Designing a minibinder against a bacterial methyltransferase domain

A phenylalanine on a loop offers its aromatic ring at this site, among other loops that carry arginines and nonpolar side chains. The target is a bacterial S-adenosylmethionine-dependent methyltransferase domain-containing protein, and the binder has 66 residues. All structures and binding effects here are computed estimates that only experiments could confirm.

Target sequence: MFANRLRKGDKRFRKWARAQGLTAFRVYDRDIPEYPFAIDVYGDRVHVVEYPRRRAIASGAAETQREEVLAAVSEVLAVPPERIFVKTHTPQPWGRSQYGRVGQDSGRIVVEEQGLKFWVNLGDYLDTGLFMDHRNTRARVREEARGKRFLNLFAYTGAFTVYAAAGGAASTMTVDLSNTYLDWAEDNLELNGLADARHTLVRADAKAWVEAQADAPERYDLVVCDPPSFSTSKKMSGSFNVQRDHPRLLAAIRALLAPGGVLYFSNNFLGFQLDSKATRGMEVEELTPRSIPEDFQRKEIHRCWRMVVP

Starting binder: MSKLELFKDRVRFLLAGEDEEEIENLIRTKTPEELYERAEDHYYDNAEWYGSDAVFVLEEMQEFLK

Predicted complex (target, then binder):
Amino acid sequence: MFANRLRKGDKRFRKWARAQGLTAFRVYDRDIPEYPFAIDVYGDRVHVVEYPRRRAIASGAAETQREEVLAAVSEVLAVPPERIFVKTHTPQPWGRSQYGRVGQDSGRIVVEEQGLKFWVNLGDYLDTGLFMDHRNTRARVREEARGKRFLNLFAYTGAFTVYAAAGGAASTMTVDLSNTYLDWAEDNLELNGLADARHTLVRADAKAWVEAQADAPERYDLVVCDPPSFSTSKKMSGSFNVQRDHPRLLAAIRALLAPGGVLYFSNNFLGFQLDSKATRGMEVEELTPRSIPEDFQRKEIHRCWRMVVP
Amino acid sequence: MSKLELFKDRVRFLLAGEDEEEIENLIRTKTPEELYERAEDHYYDNAEWYGSDAVFVLEEMQEFLK
Repeated sequence: MFANRLRKGDKRFRKWARAQGLTAFRVYDRDIPEYPFAIDVYGDRVHVVEYPRRRAIASGAAETQREEVLAAVSEVLAVPPERIFVKTHTPQPWGRSQYGRVGQDSGRIVVEEQGLKFWVNLGDYLDTGLFMDHRNTRARVREEARGKRFLNLFAYTGAFTVYAAAGGAASTMTVDLSNTYLDWAEDNLELNGLADARHTLVRADAKAWVEAQADAPERYDLVVCDPPSFSTSKKMSGSFNVQRDHPRLLAAIRALLAPGGVLYFSNNFLGFQLDSKATRGMEVEELTPRSIPEDFQRKEIHRCWRMVVP
Repeated sequence: MSKLELFKDRVRFLLAGEDEEEIENLIRTKTPEELYERAEDHYYDNAEWYGSDAVFVLEEMQEFLK
């Protein structure tokens, strides 16, 4: 049952990915309820996320199923076990992976998306460095970026900045709390021949930074804000929770938008409800269905809005 | 924010999507241990909906409980 579904998914999405010029794509997205996995191809490697049920963990059925799934992945996708990287989403210290012991110096590879290149690291971090579910929104940003003053908040590895730069942004400002991710963003710009004087990278708490900019004269024409659902960074004076905090965050971003300026706001918070008062005075369009790529079968992997200041 | 208030904030995060009034009632009437168990159950029932951040939230709550 599982291997046949994986084979069908690989055939369909690999063909689609080739036609789209993608070397990173999803081939299995919780297709079978009894097999709660997400399986992604990254070039010649495979990333497997496991979402085991509590009862299955307790009985040992989750471990047996993991071995079945990994064997099927290796056979069906024609990859050796050392190129399979497994992440288990449990509250325990994550289990020791039998796969993805890409040891020392081969922790990152290059993938391609819409003619652009990105570093991904499947072994050293919980996430890979490229959130593939946002590729449609990244494409929109690229189409709108020409001549624009671009701002990327909660930038992670800067994939949106790379797209904006490739689209002809006049300047980019990239804000993230992590030096590691900002270095990664610079590497991604360099990888595409886009590392130049247009770009400023700022290590800061994005919410606090944006609020502090109210007194600054700089304005932006195109802003991306894709916050984590939750953040416990020790450099914040508390915690960030996108449901609680988005009204003040959006108000602060609106103050930085030039007339006609555009904000793309997205998040993956389960059950997120956009506060209608937080968007007062803006033209708001929810893009969620159109923002979710074909290879992501779950329509609720994120929500996304395009907001315009008149 | 106290450690207890941060813990309650994590409960609200993990139970997001459920009725807000019910969440606040649970927070008011249940022990931290009971709240953790409820949040953990909700996580396991919905794990594919959470990003990787949720795992760290659960671990932080475990640290609070010892």

The starting binder has no reliably modelled position on the target. Each design swaps one or more binder residues in the parent, the best design up to that point, and is compared with it. Swaps carry forward only when a design becomes the new parent.

1. Y44L, in helix 3, gives a far better predicted binder. The complex now settles into a defined pose, with the leucine against target Y51, R53 and T90. A ring, the aliphatic stem of an arginine and a threonine methyl group can together make a small nonpolar seat, which probably fits leucine better than the longer, rigid tyrosine. This design becomes the parent.

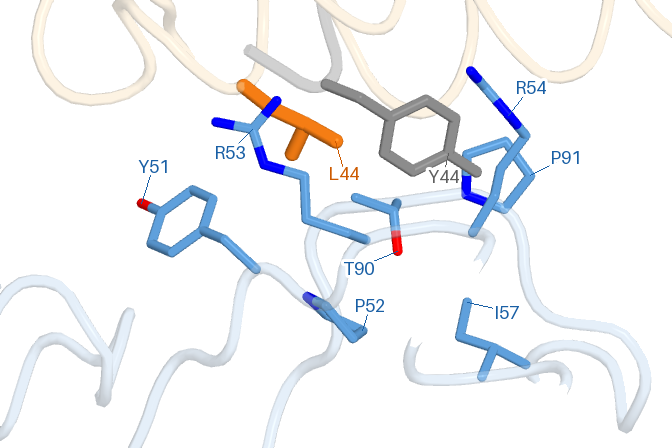
Y44L near target Y51, R53 and T90, with the old side chain in gray, the new one in orange and target residues in blue. Here and below, any dashes link polar atoms that lie close in one sampled model; some don't hold up in repeat predictions, and the text doesn't count them.

2. With L58R, in helix 4, the design is a much poorer predicted binder. The parent's leucine rests on target P91, whereas the arginine version cannot be placed with confidence. A proline ring is a nonpolar surface with nothing to balance a charge, so leucine is plausibly the more natural partner.

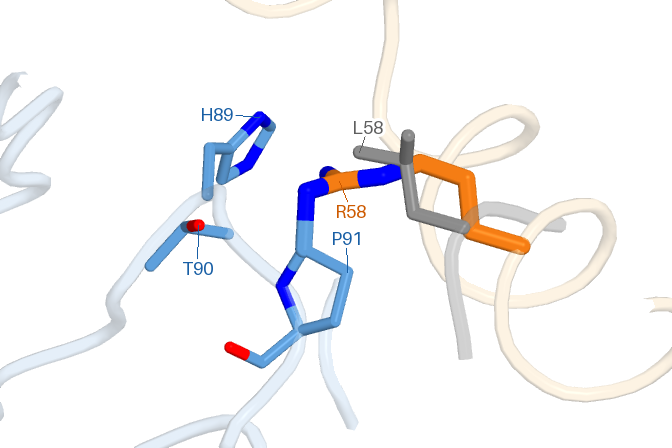
L58R beside target H89, T90 and P91.

3. F56K, also in helix 4, leaves predicted binding about the same. The phenylalanine lies against target R96 and L126, while the lysine finds no lasting partner. Losing the ring's contacts costs so little that they appear to be peripheral. The parent keeps F56.

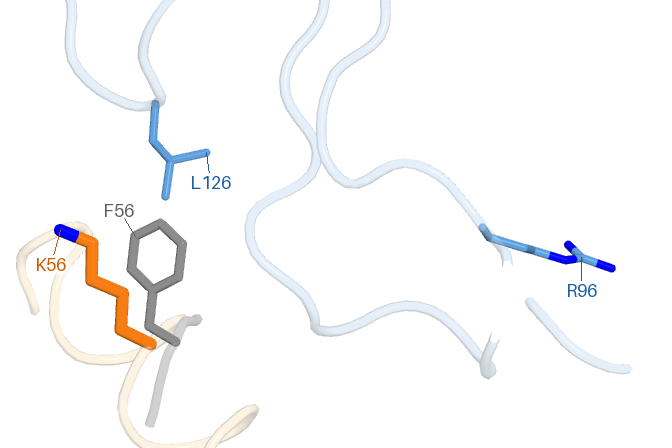
F56K with target R96 and L126.

4. Y50M, in the loop before helix 4, makes a far poorer predicted binder. The tyrosine only grazes target N268, and the methionine only grazes target S229 and L270. The larger changes lie elsewhere: binder G17 loses its backbone hydrogen bond with target L270, and binder W49 loses its packing on target N268 and its hydrogen bond to the backbone of target E300. Binder D53 picks up contacts with target S229 and F230, but these do not compensate. The tyrosine may matter mainly for holding the loop in shape.

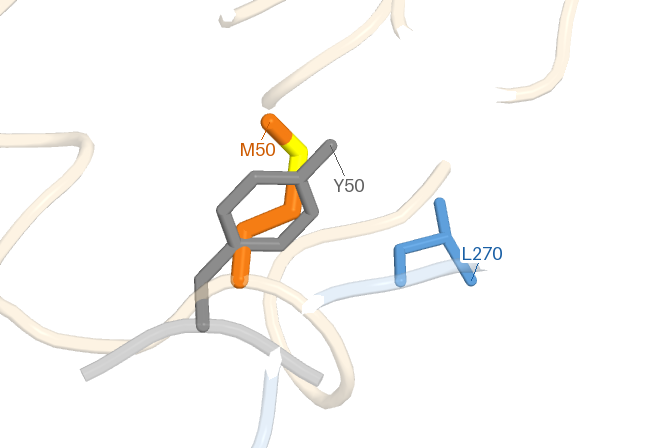
Y50M near target L270.

5. F13T in helix 1, E40D in helix 3 and E48D in the following loop together yield a much poorer predicted binder. At position 13, threonine keeps the contact with target F230 but not with S229. D40 retains the salt bridge to target R54 without the glutamate's packing. D48 still pairs with target K299 but no longer reaches R30 or I301. New packing appears elsewhere, while binder R10 leaves target F230 and binder G17 loses its backbone bond. All three side chains are smaller, so lost reach is a reasonable explanation, though no single swap can be blamed.

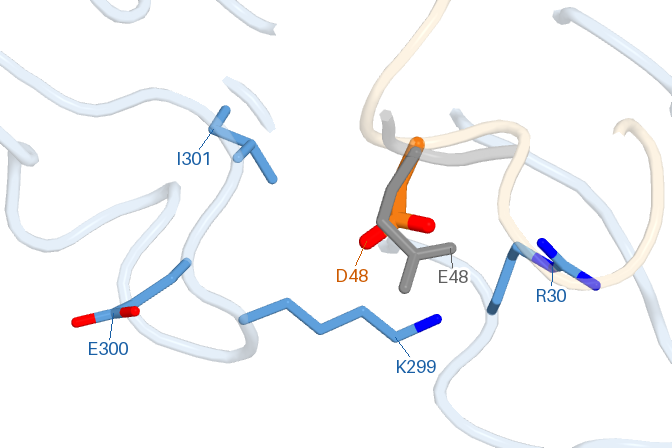
E48D with target R30, K299, E300 and I301.

6. The design with D53E, in helix 4, is a better predicted binder. The aspartate merely brushes target F230, whereas the glutamate packs against that ring and hydrogen bonds to the backbone of target S229. With the charge unchanged, the extra methylene probably supplies both the reach and the packing surface. Binder Y43 stops packing on target H89, but the balance is favorable and this becomes the parent.

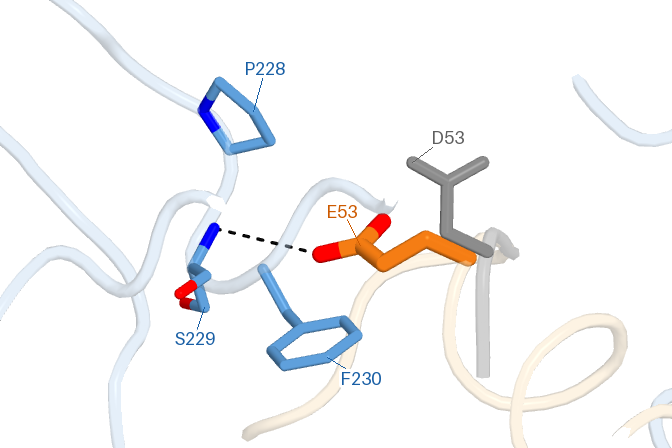
D53E beside target P228, S229 and F230.

7. L44A produces a far poorer predicted binder. Of the leucine's partners, target Y51, R53 and T90, alanine touches only R53, and the salt bridge from binder D41 to that arginine also goes. Taken with design 1, this suggests a seat of fairly definite size, which alanine underfills and tyrosine does not fit.

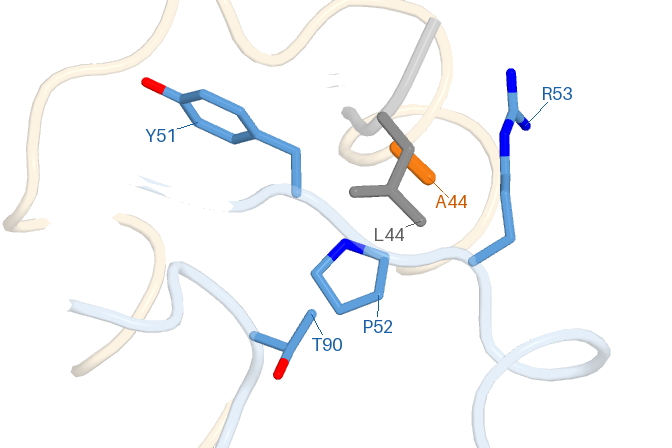
L44A with target Y51, P52, R53 and T90.

8. D45W, in helix 3, results in a much poorer predicted binder. The aspartate forms a salt bridge with target R53, and with tryptophan the complex has no dependable pose. Tryptophan can stack on arginine in some settings, but here a bulky, neutral ring seems a poor substitute for a compact carboxylate.

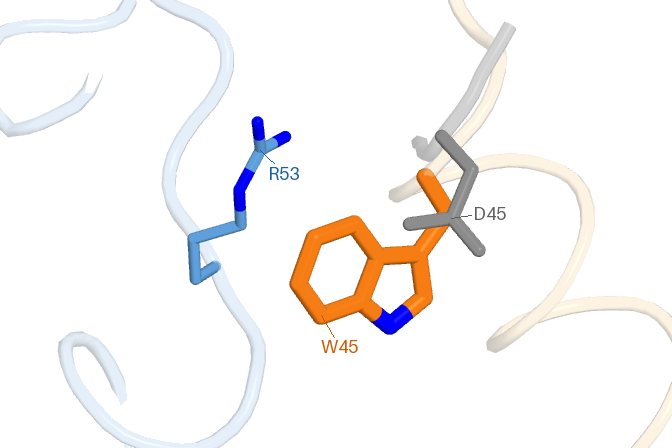
D45W next to target R53.

9. With A16L, in the loop after helix 1, the design is a far poorer predicted binder. Alanine sits against target F269 and L270. Leucine keeps F269 but trades L270 for Q243, and binder W49 loses its packing on target N268, I301 and H302. The larger side chain probably props this part of the interface open, disturbing a residue far away in the sequence.

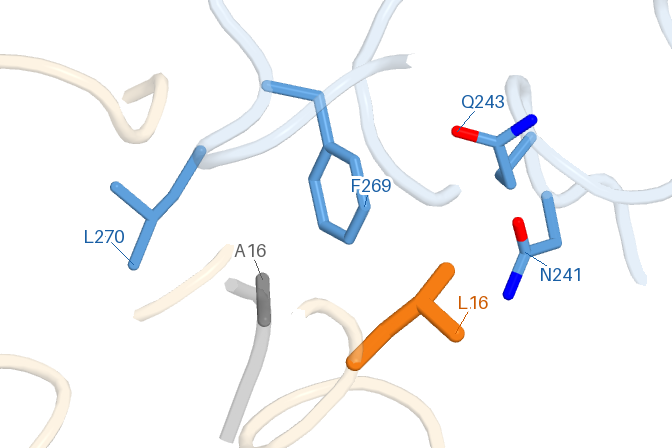
A16L among target N241, Q243, F269 and L270.

10. D45E gives a much poorer predicted binder. The aspartate's salt bridge to target R53 dwindles to a glancing contact, and binder D41 loses its bridge to the same arginine. Since both tryptophan and glutamate do badly here, the position seems to need a negative charge at aspartate's length. The lengthening that helps at binder position 53 does not transfer to this site.

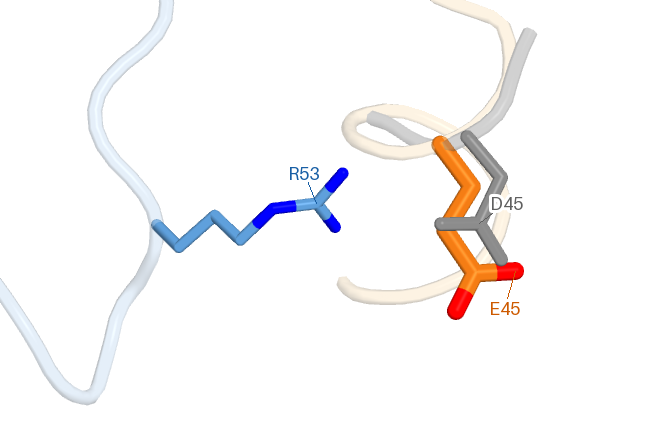
D45E next to target R53.

11. Combining E53D, F56E and E59D, all in helix 4, makes a far poorer predicted binder. In the parent, E53 engages target S229 and F230, F56 lies on target R96, and E59 packs on target P91 while pairing with R96. After the swaps, no pose is convincing. Undoing the gain of design 6 probably contributes, but D53 is compatible with a defined pose in earlier designs, so the other swaps or their combination likely matter too.

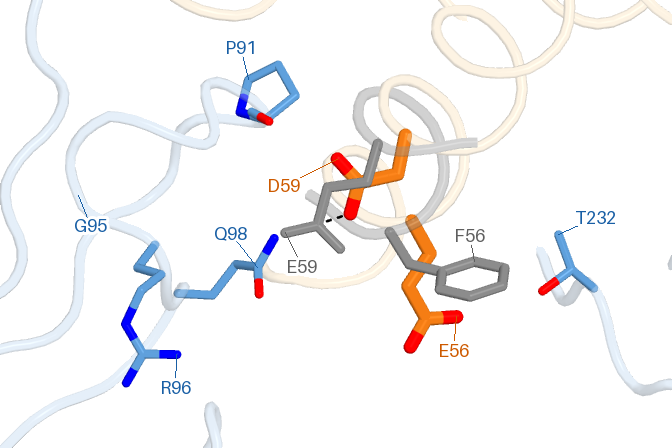
E59D and F56E near target P91, R96 and T232.

12. L6Y, in helix 1, is neither a better nor a poorer predicted binder. The leucine has no consistent target contact, and the tyrosine just skims target M236. The position appears to lie at the margin of the interface, and the parent keeps its leucine.

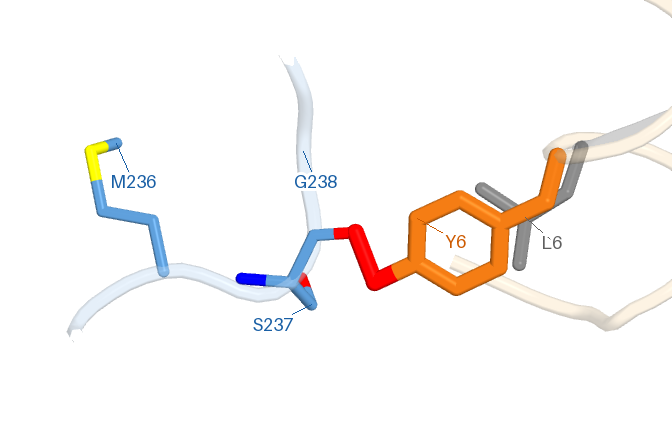
L6Y near target M236, S237 and G238.

13. Y50K yields a poorer predicted binder. Where the tyrosine lightly touches target N268 and L270, the lysine packs on target F131 and D133, and binder E53 gains a contact with target P228. In exchange, binder A16 leaves target L270, binder E48 leaves target I301, and binder Y43 loses its hydrogen bond to the backbone of target H89. As with methionine, a flexible chain in place of the ring seems to shift the binder at the expense of established contacts.

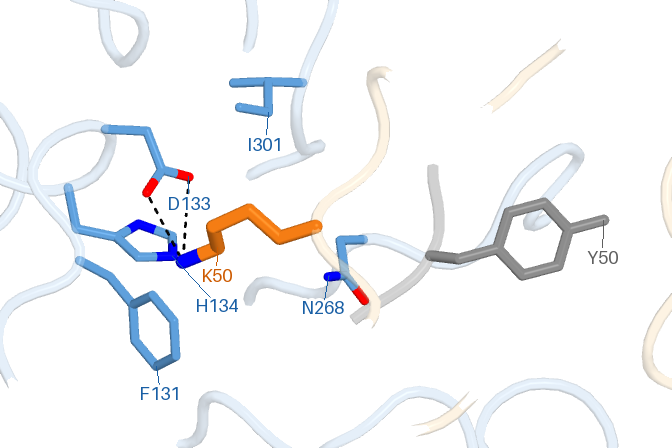
Y50K with target F131, D133, H134, N268 and I301, the old binder laid onto the new pose.

14. A47V and E48Q in the loop, with S52T in helix 4, give a better predicted binder. Valine keeps the alanine's contact with target Y51 and adds R30. Q48 gives up the salt bridges to target R30 and K299 and the contact with I301, but hydrogen bonds to R30 and packs on both basic residues. T52 preserves the serine's packing on target L126 and hydrogen bond to D127, and also packs against D127. Binder W49 loses its hydrogen bond to the backbone of target E300. Closer packing may outweigh the lost charge pairs, but the credit belongs to the set, and all three swaps enter the new parent.

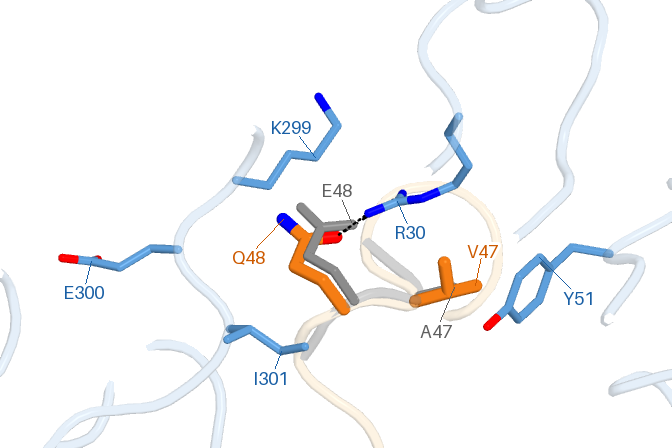
E48Q and A47V with target R30, Y51, K299, E300 and I301.

15. K8E and F13Y in helix 1, together with V47A, make an about equally good predicted binder. Position 8 has no stable target contact with either charge. Y13 stays on target S229 and F230 but loses F269, and A47 keeps target Y51 but loses R30. Binder D9 gains a salt bridge to target R244. Either these changes are all minor or they offset one another, and the parent stays as it is.

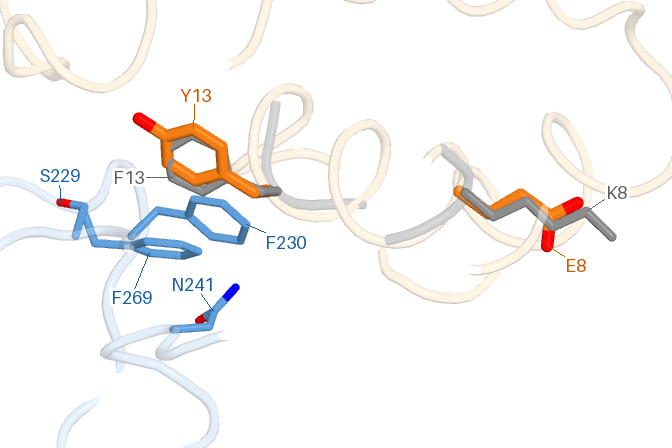
F13Y and K8E, shown with target S229, F230, N241 and F269.

16. L58R, made in the current parent, gives a poorer predicted binder. This time the pose survives: arginine packs on target P91, as leucine does, and hydrogen bonds to the backbone of target H89. Binder Y43 loses its own bond to that backbone, so one hydrogen bond is effectively traded for another. The penalty is milder than in design 2, perhaps because the rest of the interface holds better, but leucine is preferred in both backgrounds.

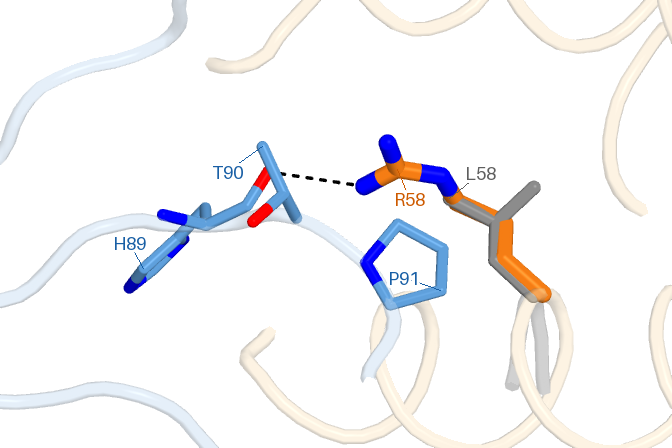
L58R with target H89, T90 and P91.

The best design overall is design 14, which carries Y44L, A47V, E48Q, S52T and D53E. It is a far better predicted binder than the start and has a confidently modelled interface.

Final binder: MSKLELFKDRVRFLLAGEDEEEIENLIRTKTPEELYERAEDHYLDNVQWYGTEAVFVLEEMQEFLK

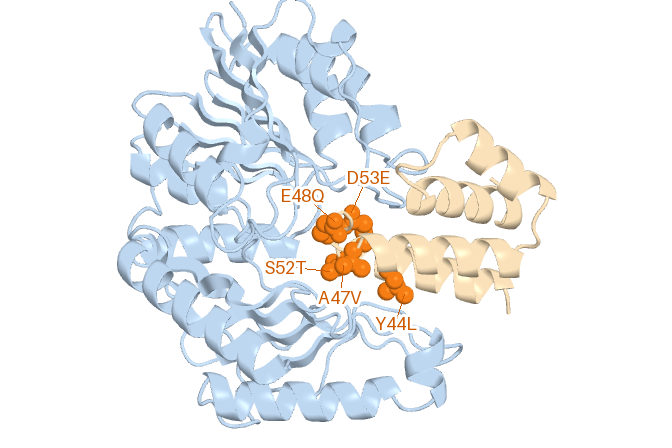
The final complex, with the target in pale blue, the binder in pale orange and the side chains that differ from the start as orange spheres.

The predictions favor a binder that holds several target loops with side chains of closely matched size. Around target R53, they favor leucine at binder position 44, seated against target Y51 and T90, and aspartate at 45, with binder D41 sharing the arginine and E40 pairing with target R54. At target S229 and F230, they favor the reach of glutamate at binder position 53, with an aromatic ring at 13 alongside. Near target F269 and L270, a small alanine at 16 is preferred. It appears to leave room for binder W49 to lie against target N268 and E300 to R303, with tyrosine at 50 probably supporting that loop. Target P91 is better served by leucine than arginine at 58. Binder V47, Q48 and T52 are favored as a group, facing target R30, Y51, K299, L126 and D127.

Binder positions 6 and 56, and probably 8, look more forgiving. The predictions argue against tyrosine or alanine at 44, larger side chains at 45 or 16, and flexible replacements for the ring at 50, as well as any new contact that displaces established ones elsewhere.